Substitutions in a minibinder against a SnoaL-like protein

The target was a SnoaL-like domain-containing protein from Actinomycetes.

Target sequence: MSQQNIELVRGGYQSFANGDTESLMALFDEDIEWVQPGESAVSGTYRGKAELGEFLVALAAKEPTISPRRFLADGETVIVLSEATIGGETGHSAEVYTIRNGKTMRVQVYGDTAMMERQYGRKPVAATG

Starting binder sequence: MSEADKRAVELLEKFFEFRKAAKEAGLSKEERIKALENYRKSPEFKNAVKERREEAEEQRKKR

Backbone model:
Amino acid sequence: MSQQNIELVRGGYQSFANGDTESLMALFDEDIEWVQPGESAVSGTYRGKAELGEFLVALAAKEPTISPRRFLADGETVIVLSEATIGGETGHSAEVYTIRNGKTMRVQVYGDTAMMERQYGRKPVAATG
Amino acid sequence: MSEADKRAVELLEKFFEFRKAAKEAGLSKEERIKALENYRKSPEFKNAVKERREEAEEQRKKR
């Protein structure tokens, strides 16, 4: 069971790298919650597949290399220790997946928020202000 | 797969197809990143994002 969850999560990283959008999006529950920390332009809480898709497009626009290095599992939880290289800069993160019935319900990222701000820019303060 | 799921997949597919075309055209990584950012900021893409957000919100309200 934990190994099945690890392989499901590993497949998601591969699908993202390959641009296999159907396989990637099929891994997530319709009510997925993805939490990207920090104050970067891609930071936020993305609920549902429509918002997740927007986040993934924004993330992919800088052509990051995301390398999962270690997978740890316990029950419904999978933790991935990852390296990301964006614009020649390398940062580290942990992505914490909650998986139920073979679908990802939630992803909480703990990452290099300073690097993300440098590479993607900061969130706008007020919409157009 | 729900209609909202299909539309979310379509948005991401269009983006990755654009990136693939840029790679096939021989653009460097820097050129591809600039082209992708310009595409993501285009009115066409922004409208597609807006429509999908509105559809998702409407579905939640209809529950």

All structures and binding effects described here were predicted by computation rather than measured.

Round 1 tried V9I/R60Y. The binder's Val9, in helix 1, rested against target Thr21 and Met25, while Arg60 in helix 3 had no lasting contact. Predicted affinity was essentially unchanged, and the parent sequence was retained. Ile9 kept only Met25 and Tyr60 stayed unengaged, so the extra bulk apparently bought nothing.

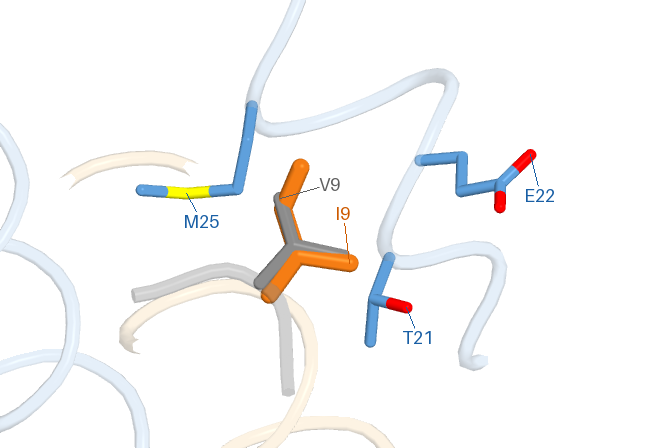
V9I beside target Thr21, Glu22 and Met25, with the old side chain gray, the new one orange and target residues blue. Dashes in these pictures mark polar contacts in a single prediction; the discussion ignores those that don't recur across predictions.

Round 2 made A4S/D5G in helix 1. Ala4 had no regular partner, and Asp5 formed a salt bridge with target Lys49 but also lay near Glu30. The pair was computed to be favorable and became the parent sequence. Ser4 hydrogen-bonded to the backbone of target Ala50, Gly5 only grazed Glu30 and Lys49, and binder Leu11 reached target Glu54. The new bond, relief of repulsion between acids, or both may have outweighed the lost salt bridge.

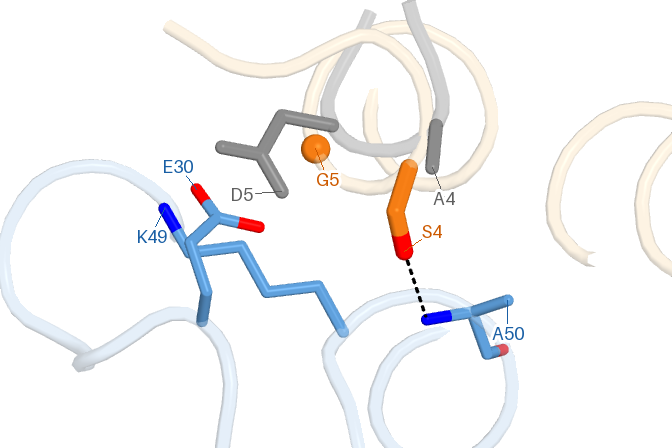
D5G and A4S with target Glu30, Lys49 and Ala50.

Round 3 introduced G5P/V9Y/L12D/F16M along helix 1. Gly5 was marginal, Val9 touched target Thr21, Glu22 and Met25, Leu12 nestled among Thr21, Met25, Gly53, Leu56 and Val57, and Phe16 met Gly19 and Ala60. Predicted affinity fell sharply, and the binder could not be placed reliably. Burying an aspartate in a largely nonpolar patch was a plausible cause, though proline could also have disturbed the helix.

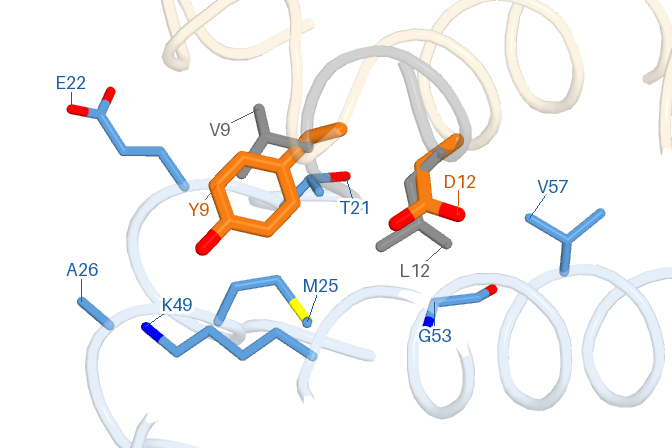
L12D and V9Y with target Thr21, Met25, Val57 and nearby residues.

Round 4 turned to helices 2 and 3 with K29A/I33L/L36M/F45V. Lys29 hydrogen-bonded to the backbone of target Glu63, Ile33 touched Lys62 and Glu63, Leu36 touched Glu63, and Phe45 touched Val57. The set was computed to be strongly unfavorable. No dependable complex emerged, perhaps because alanine could not supply the hydrogen bond and the other changes reshaped the nonpolar surface.

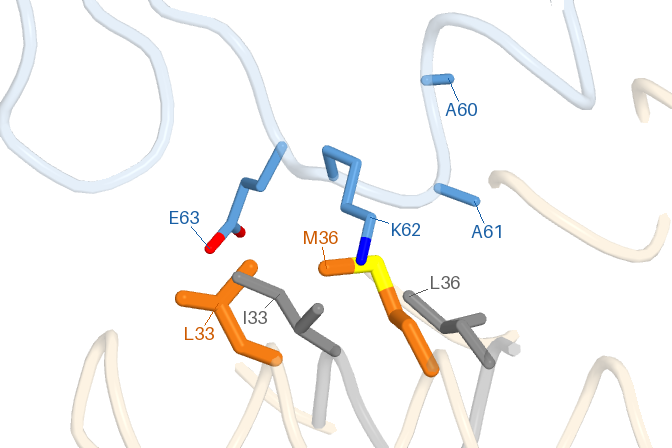
I33L and L36M beside target Ala60, Ala61, Lys62 and Glu63.

In round 5, S4R/E13H replaced the serine bonded to target Ala50 and a glutamate lying against Thr21. Predicted affinity fell. His13 still touched Thr21, but Arg4 merely brushed Ala50, and binder Leu11 and Val49 lost target Glu54. The missing hydrogen bond may have contributed, although the histidine's effect could not be separated.

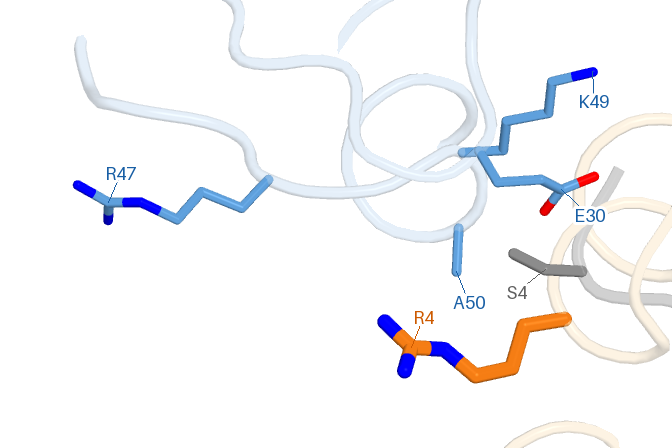
S4R with target Glu30, Arg47, Lys49 and Ala50.

Round 6 combined K6R/F15V/P43G. Only Phe15, in helix 1, had steady contacts, spanning target Val57, Ala60 and Ala61. Predicted affinity rose, and all three substitutions were carried forward. Val15 kept only Val57, Arg6 and Gly43 remained unengaged, and binder Leu36 gained target Ala61, while Ala8, Leu11 and Phe16 of the binder each lost a partner. A smaller residue may have let helix 2 settle closer, but the contacts did not clearly explain the gain.

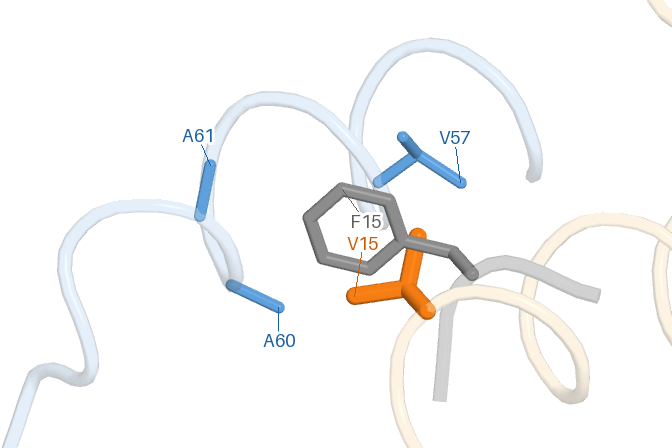
F15V facing target Val57, Ala60 and Ala61.

Round 7 tested L12H/F16Y/R19L/K29R. Leu12 sat against target Thr21, Leu56 and Val57, binder Phe16 against the target's own Phe16, Gly19 and Thr21, and both Arg19 and Lys29 against Glu63. The result was a steep fall in predicted affinity, with no trustworthy binding mode. Polar groups had entered the nonpolar center while a positive charge near Glu63 was removed, and either could have been costly.

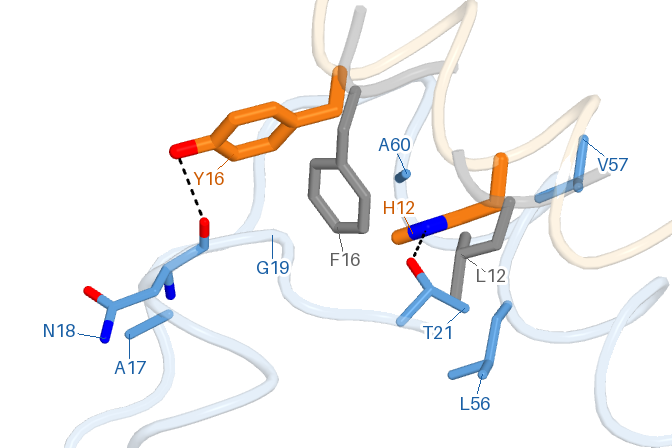
L12H and F16Y with target Gly19, Thr21, Leu56, Val57 and their neighbors.

Round 8 brought S4W/V9I/R19A/L36S. Ser4 by then only skimmed target Lys49 and Ala50, Val9 lay against Thr21, Glu22 and Met25, Arg19 against Glu63, and Leu36 against Ala61. This combination was computed to be highly unfavorable, leaving the binder's position uncertain. Since Ile9 had been tolerated earlier, suspicion fell on the bulky tryptophan and the shortened side chains at 19 and 36.

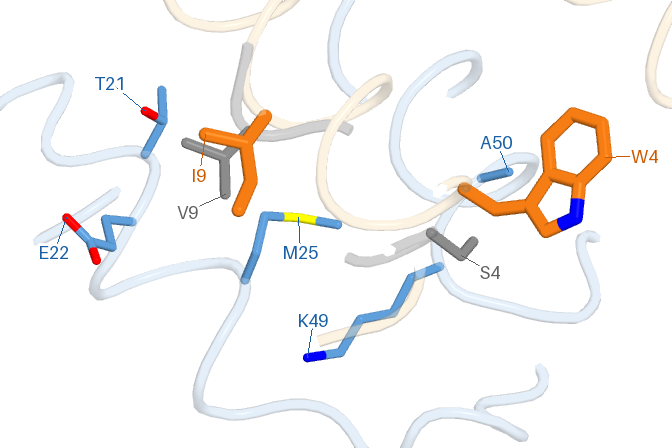
V9I and S4W with target Thr21, Glu22, Met25, Lys49 and Ala50.

Round 9 applied L11F/F16L/K29R/R32Y. Leu11 was barely within reach of target Glu54 and Val57, Phe16 covered the patch around Gly19, Lys29 bonded to the Glu63 backbone, and Arg32 formed a salt bridge with that glutamate. Predicted affinity fell a long way, and no convincing arrangement was found. Losing both the aromatic ring at 16 and the salt bridge could have weakened separate parts of the interface at once.

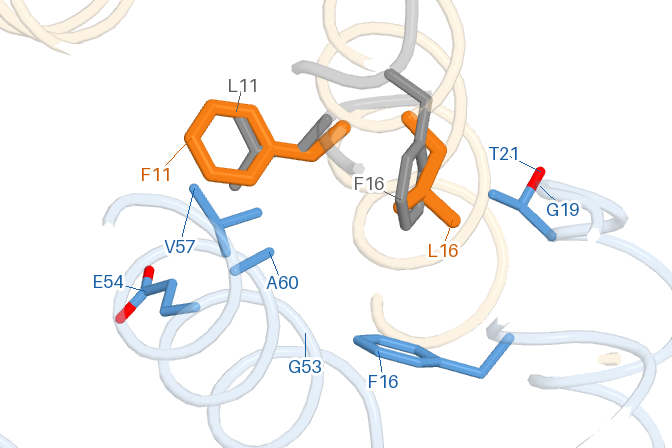
F16L and L11F with target Phe16, Gly19, Thr21, Glu54, Val57 and nearby residues.

In round 10, V9E/E10K/E24A changed the valine beside target Thr21, Glu22 and Met25, along with two helix 1 glutamates lacking steady partners. The computed effect was neutral, so the parent sequence stood. Glu9 kept the valine's neighbors despite approaching the like-charged Glu22, and Lys10 and Ala24 stayed unengaged. Position 9 seemed exposed enough to accommodate a polar tip.

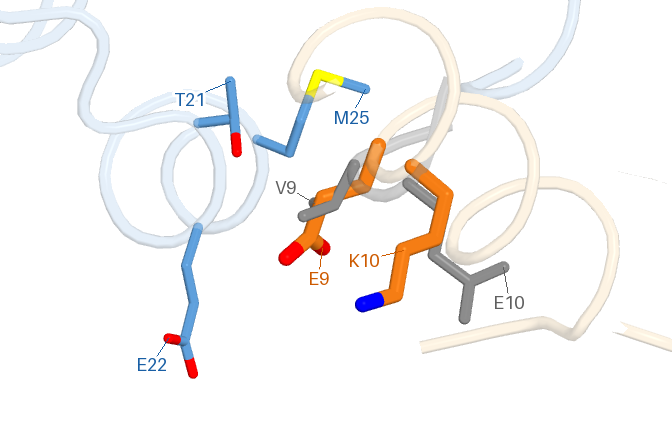
V9E and E10K near target Thr21, Glu22 and Met25.

Round 11 examined L12R/R19Y/V49I. Leu12 contacted target Thr21, Leu56 and Val57, Arg19 contacted Glu63, and Val49 in helix 3 no longer had a steady partner. Predicted affinity fell heavily, and the docking became unreliable. A long, charged arginine probably suited the leucine's nonpolar site poorly, though the other changes may have shared the blame.

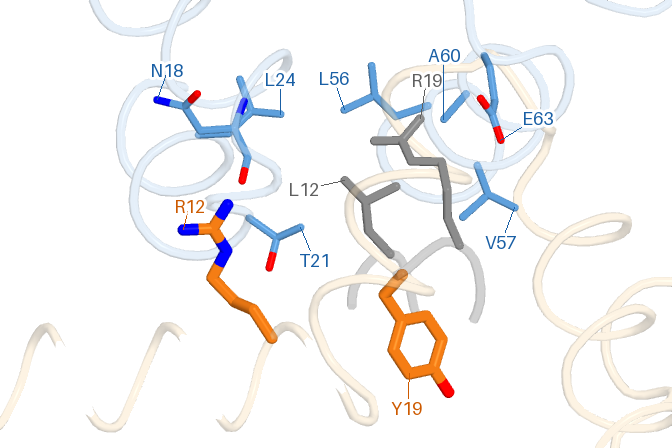
L12R and R19Y, laid onto the parent sequence's pose, with target Thr21, Leu56, Val57, Glu63 and their neighbors.

Round 12 made A8H/V9R/E13S/R32N. Ala8 touched target Met25, Val9 touched Thr21, Glu22 and Met25, Glu13 touched Thr21, and Arg32 paired with Glu63. Together they were computed to be very unfavorable, and no well-defined complex resulted. Histidine may have crowded the alanine's space, and the short, neutral asparagine could not reproduce a salt bridge.

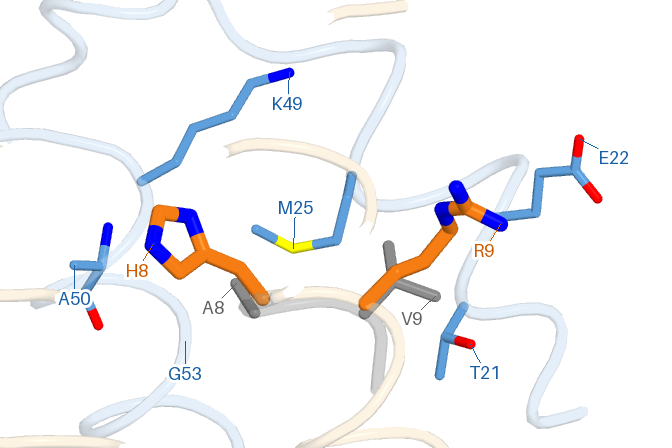
V9R and A8H with target Thr21, Glu22, Met25, Lys49, Ala50 and Gly53.

Round 13 paired M1A/F16H. The terminal Met1 had no stable contact, whereas binder Phe16 met target Phe16, Gly19 and Thr21. Predicted affinity fell. Ala1 remained free and His16 retained only Gly19, suggesting that a smaller, more polar ring covered this patch less well.

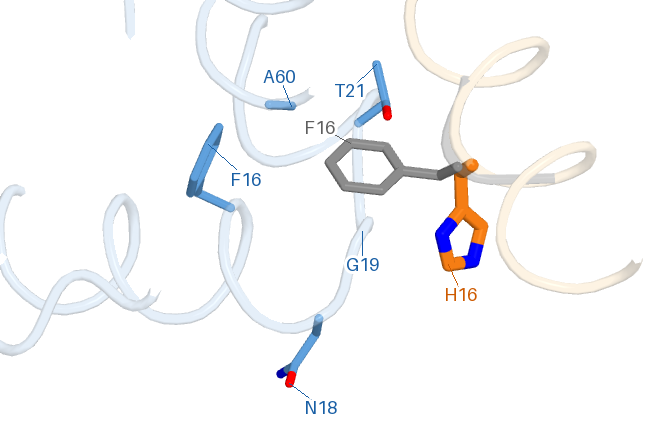
F16H with target Phe16, Asn18, Gly19, Thr21 and Ala60.

In round 14, A8I/L12F enlarged the alanine against target Met25 and the leucine against Thr21, Leu56 and Val57. The pair was computed to be severely unfavorable, with no credible placement of the binder. Both replacements were hydrophobic, so the likelier problem was shape, with added bulk one helical turn apart holding helix 1 off the target.

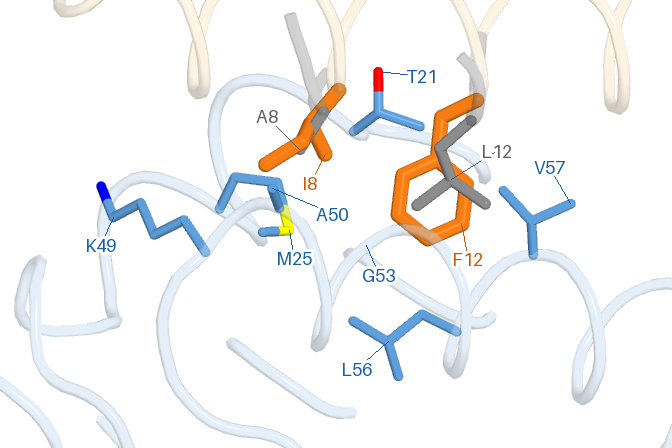
L12F and A8I with target Thr21, Met25, Leu56, Val57 and nearby residues.

Round 15 introduced V9Q/K20R/R52T/K61R. Val9 bordered target Thr21, Glu22 and Met25, while Lys20 in helix 1 and Arg52 and Lys61 in helix 3 had no persistent contacts. Predicted affinity rose substantially, making this the parent sequence. Gln9 kept the valine's neighbors and hydrogen-bonded to Thr21, Thr52 met Ala50, Arg20 grazed Asn18 and Gly19, and Arg61 stayed free. Binder Met1, Phe45 and Arg53 also gained target Lys49, Val57 and Glu54, respectively. An uncharged amide seemed well suited beside Thr21 and Glu22, but better seating of helix 3 could equally have mattered.

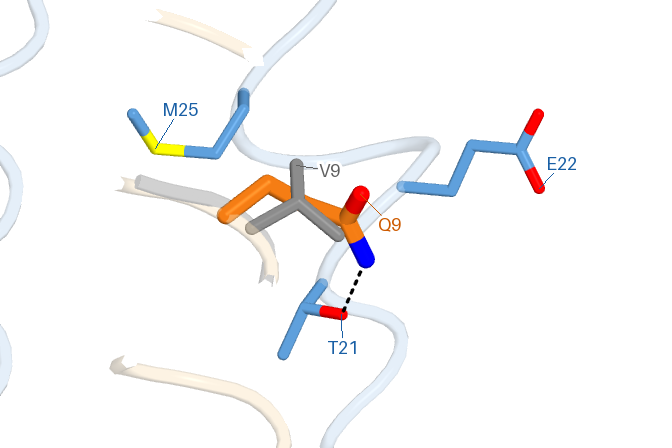
V9Q with target Thr21, Glu22 and Met25.

Round 16 tried S2F/F16I. Ser2, in the opening loop, hydrogen-bonded to target Glu30 through both backbone and side chain, and binder Phe16 still met target Phe16, Gly19 and Thr21. The substitutions were computed to be unfavorable. Phe2 let go of Glu30, although binder Ser4 picked it up, and Ile16 reached only Gly19. The binder's Met1 contact and Gln9 hydrogen bond also disappeared. As with histidine, position 16 seemed to miss the broad phenyl ring, though losing Ser2 may have added to the cost.

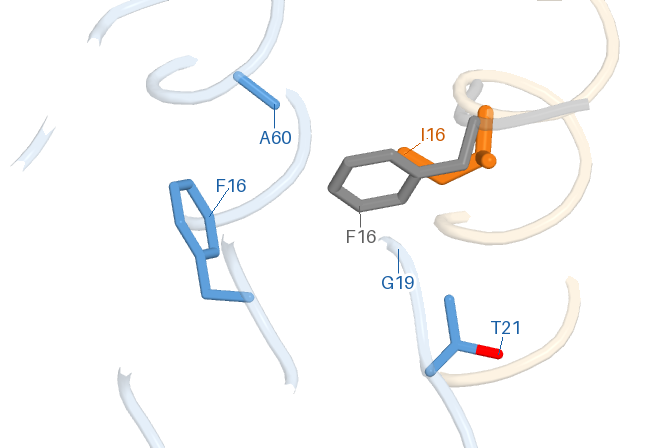
F16I with target Phe16, Gly19, Thr21 and Ala60.

Round 17 made K29P/R32F in helix 2, where Lys29 bonded to the backbone of target Glu63 and Arg32 paired with its carboxylate. Predicted affinity fell drastically, and the binder had no well-supported orientation. Neither new side chain could donate a hydrogen bond or offset the acid's charge, pointing to Glu63 as an anchor, although proline might also have distorted the helix.

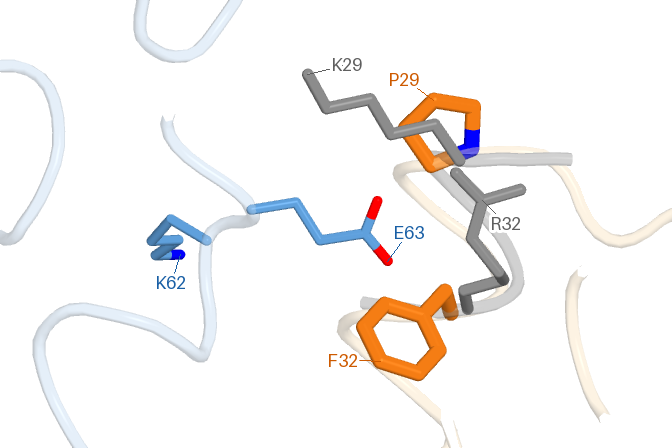
K29P and R32F, laid onto the parent sequence's pose, beside target Lys62 and Glu63.

Round 18 tested R19Q/K62R. Arg19 lay against target Glu63, and binder Lys62 had no steady partner. Predicted affinity hardly moved, and the parent sequence was kept. Gln19 hydrogen-bonded to the backbone of target Ala60, which binder Phe16 also reached, while Arg62 stayed free and Gln9 lost its bond to Thr21. Gains and losses may have canceled, and a positive charge at 19 appeared dispensable.

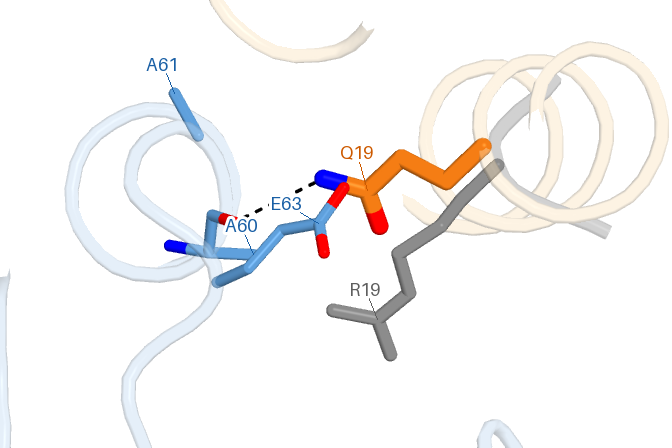
R19Q with target Ala60, Ala61 and Glu63.

The best design came from round 15 and carried A4S/D5G/K6R/V9Q/F15V/K20R/P43G/R52T/K61R. Its modelled interface was confident, and its predicted affinity was far above that of the starting binder.

Final binder sequence: MSESGRRAQELLEKVFEFRRAAKEAGLSKEERIKALENYRKSGEFKNAVKETREEAEEQRRKR

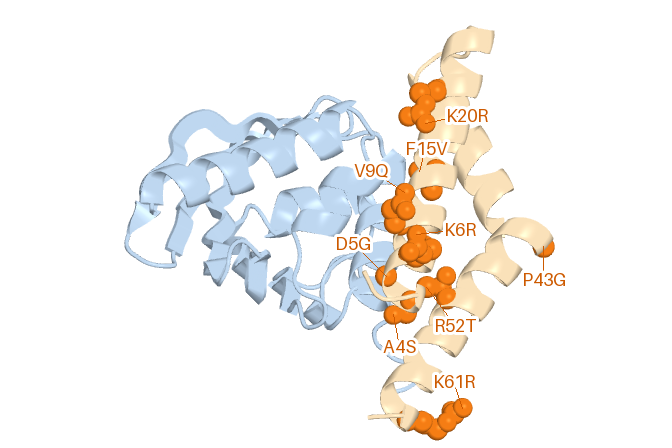
The final complex, with the target pale blue, the binder pale orange and side chains differing from the start as orange spheres.

For this target, the predictions favored a closely fitted nonpolar center, with binder Leu12 against target Thr21, Leu56 and Val57, and binder Phe16 over target Phe16, Gly19 and Thr21. A small residue at 8 and valine at 15 accompanied them, while Ile33, Leu36 and Phe45 covered target Lys62, Ala61 and Val57. Around that center they favored polar partners: Lys29 and Arg32 for target Glu63, Ser2 for Glu30, Gln9 for Thr21 and Arg53 for Glu54. Position 19 accepted arginine or glutamine, both long hydrogen-bond donors.

The changes to avoid were charge or extra bulk at 12, enlargement at 4 or 8, replacement of the phenyl ring at 16, and loss of the basic pair at 29 and 32. Because every round combined substitutions, each preference remained an inference from predicted effects.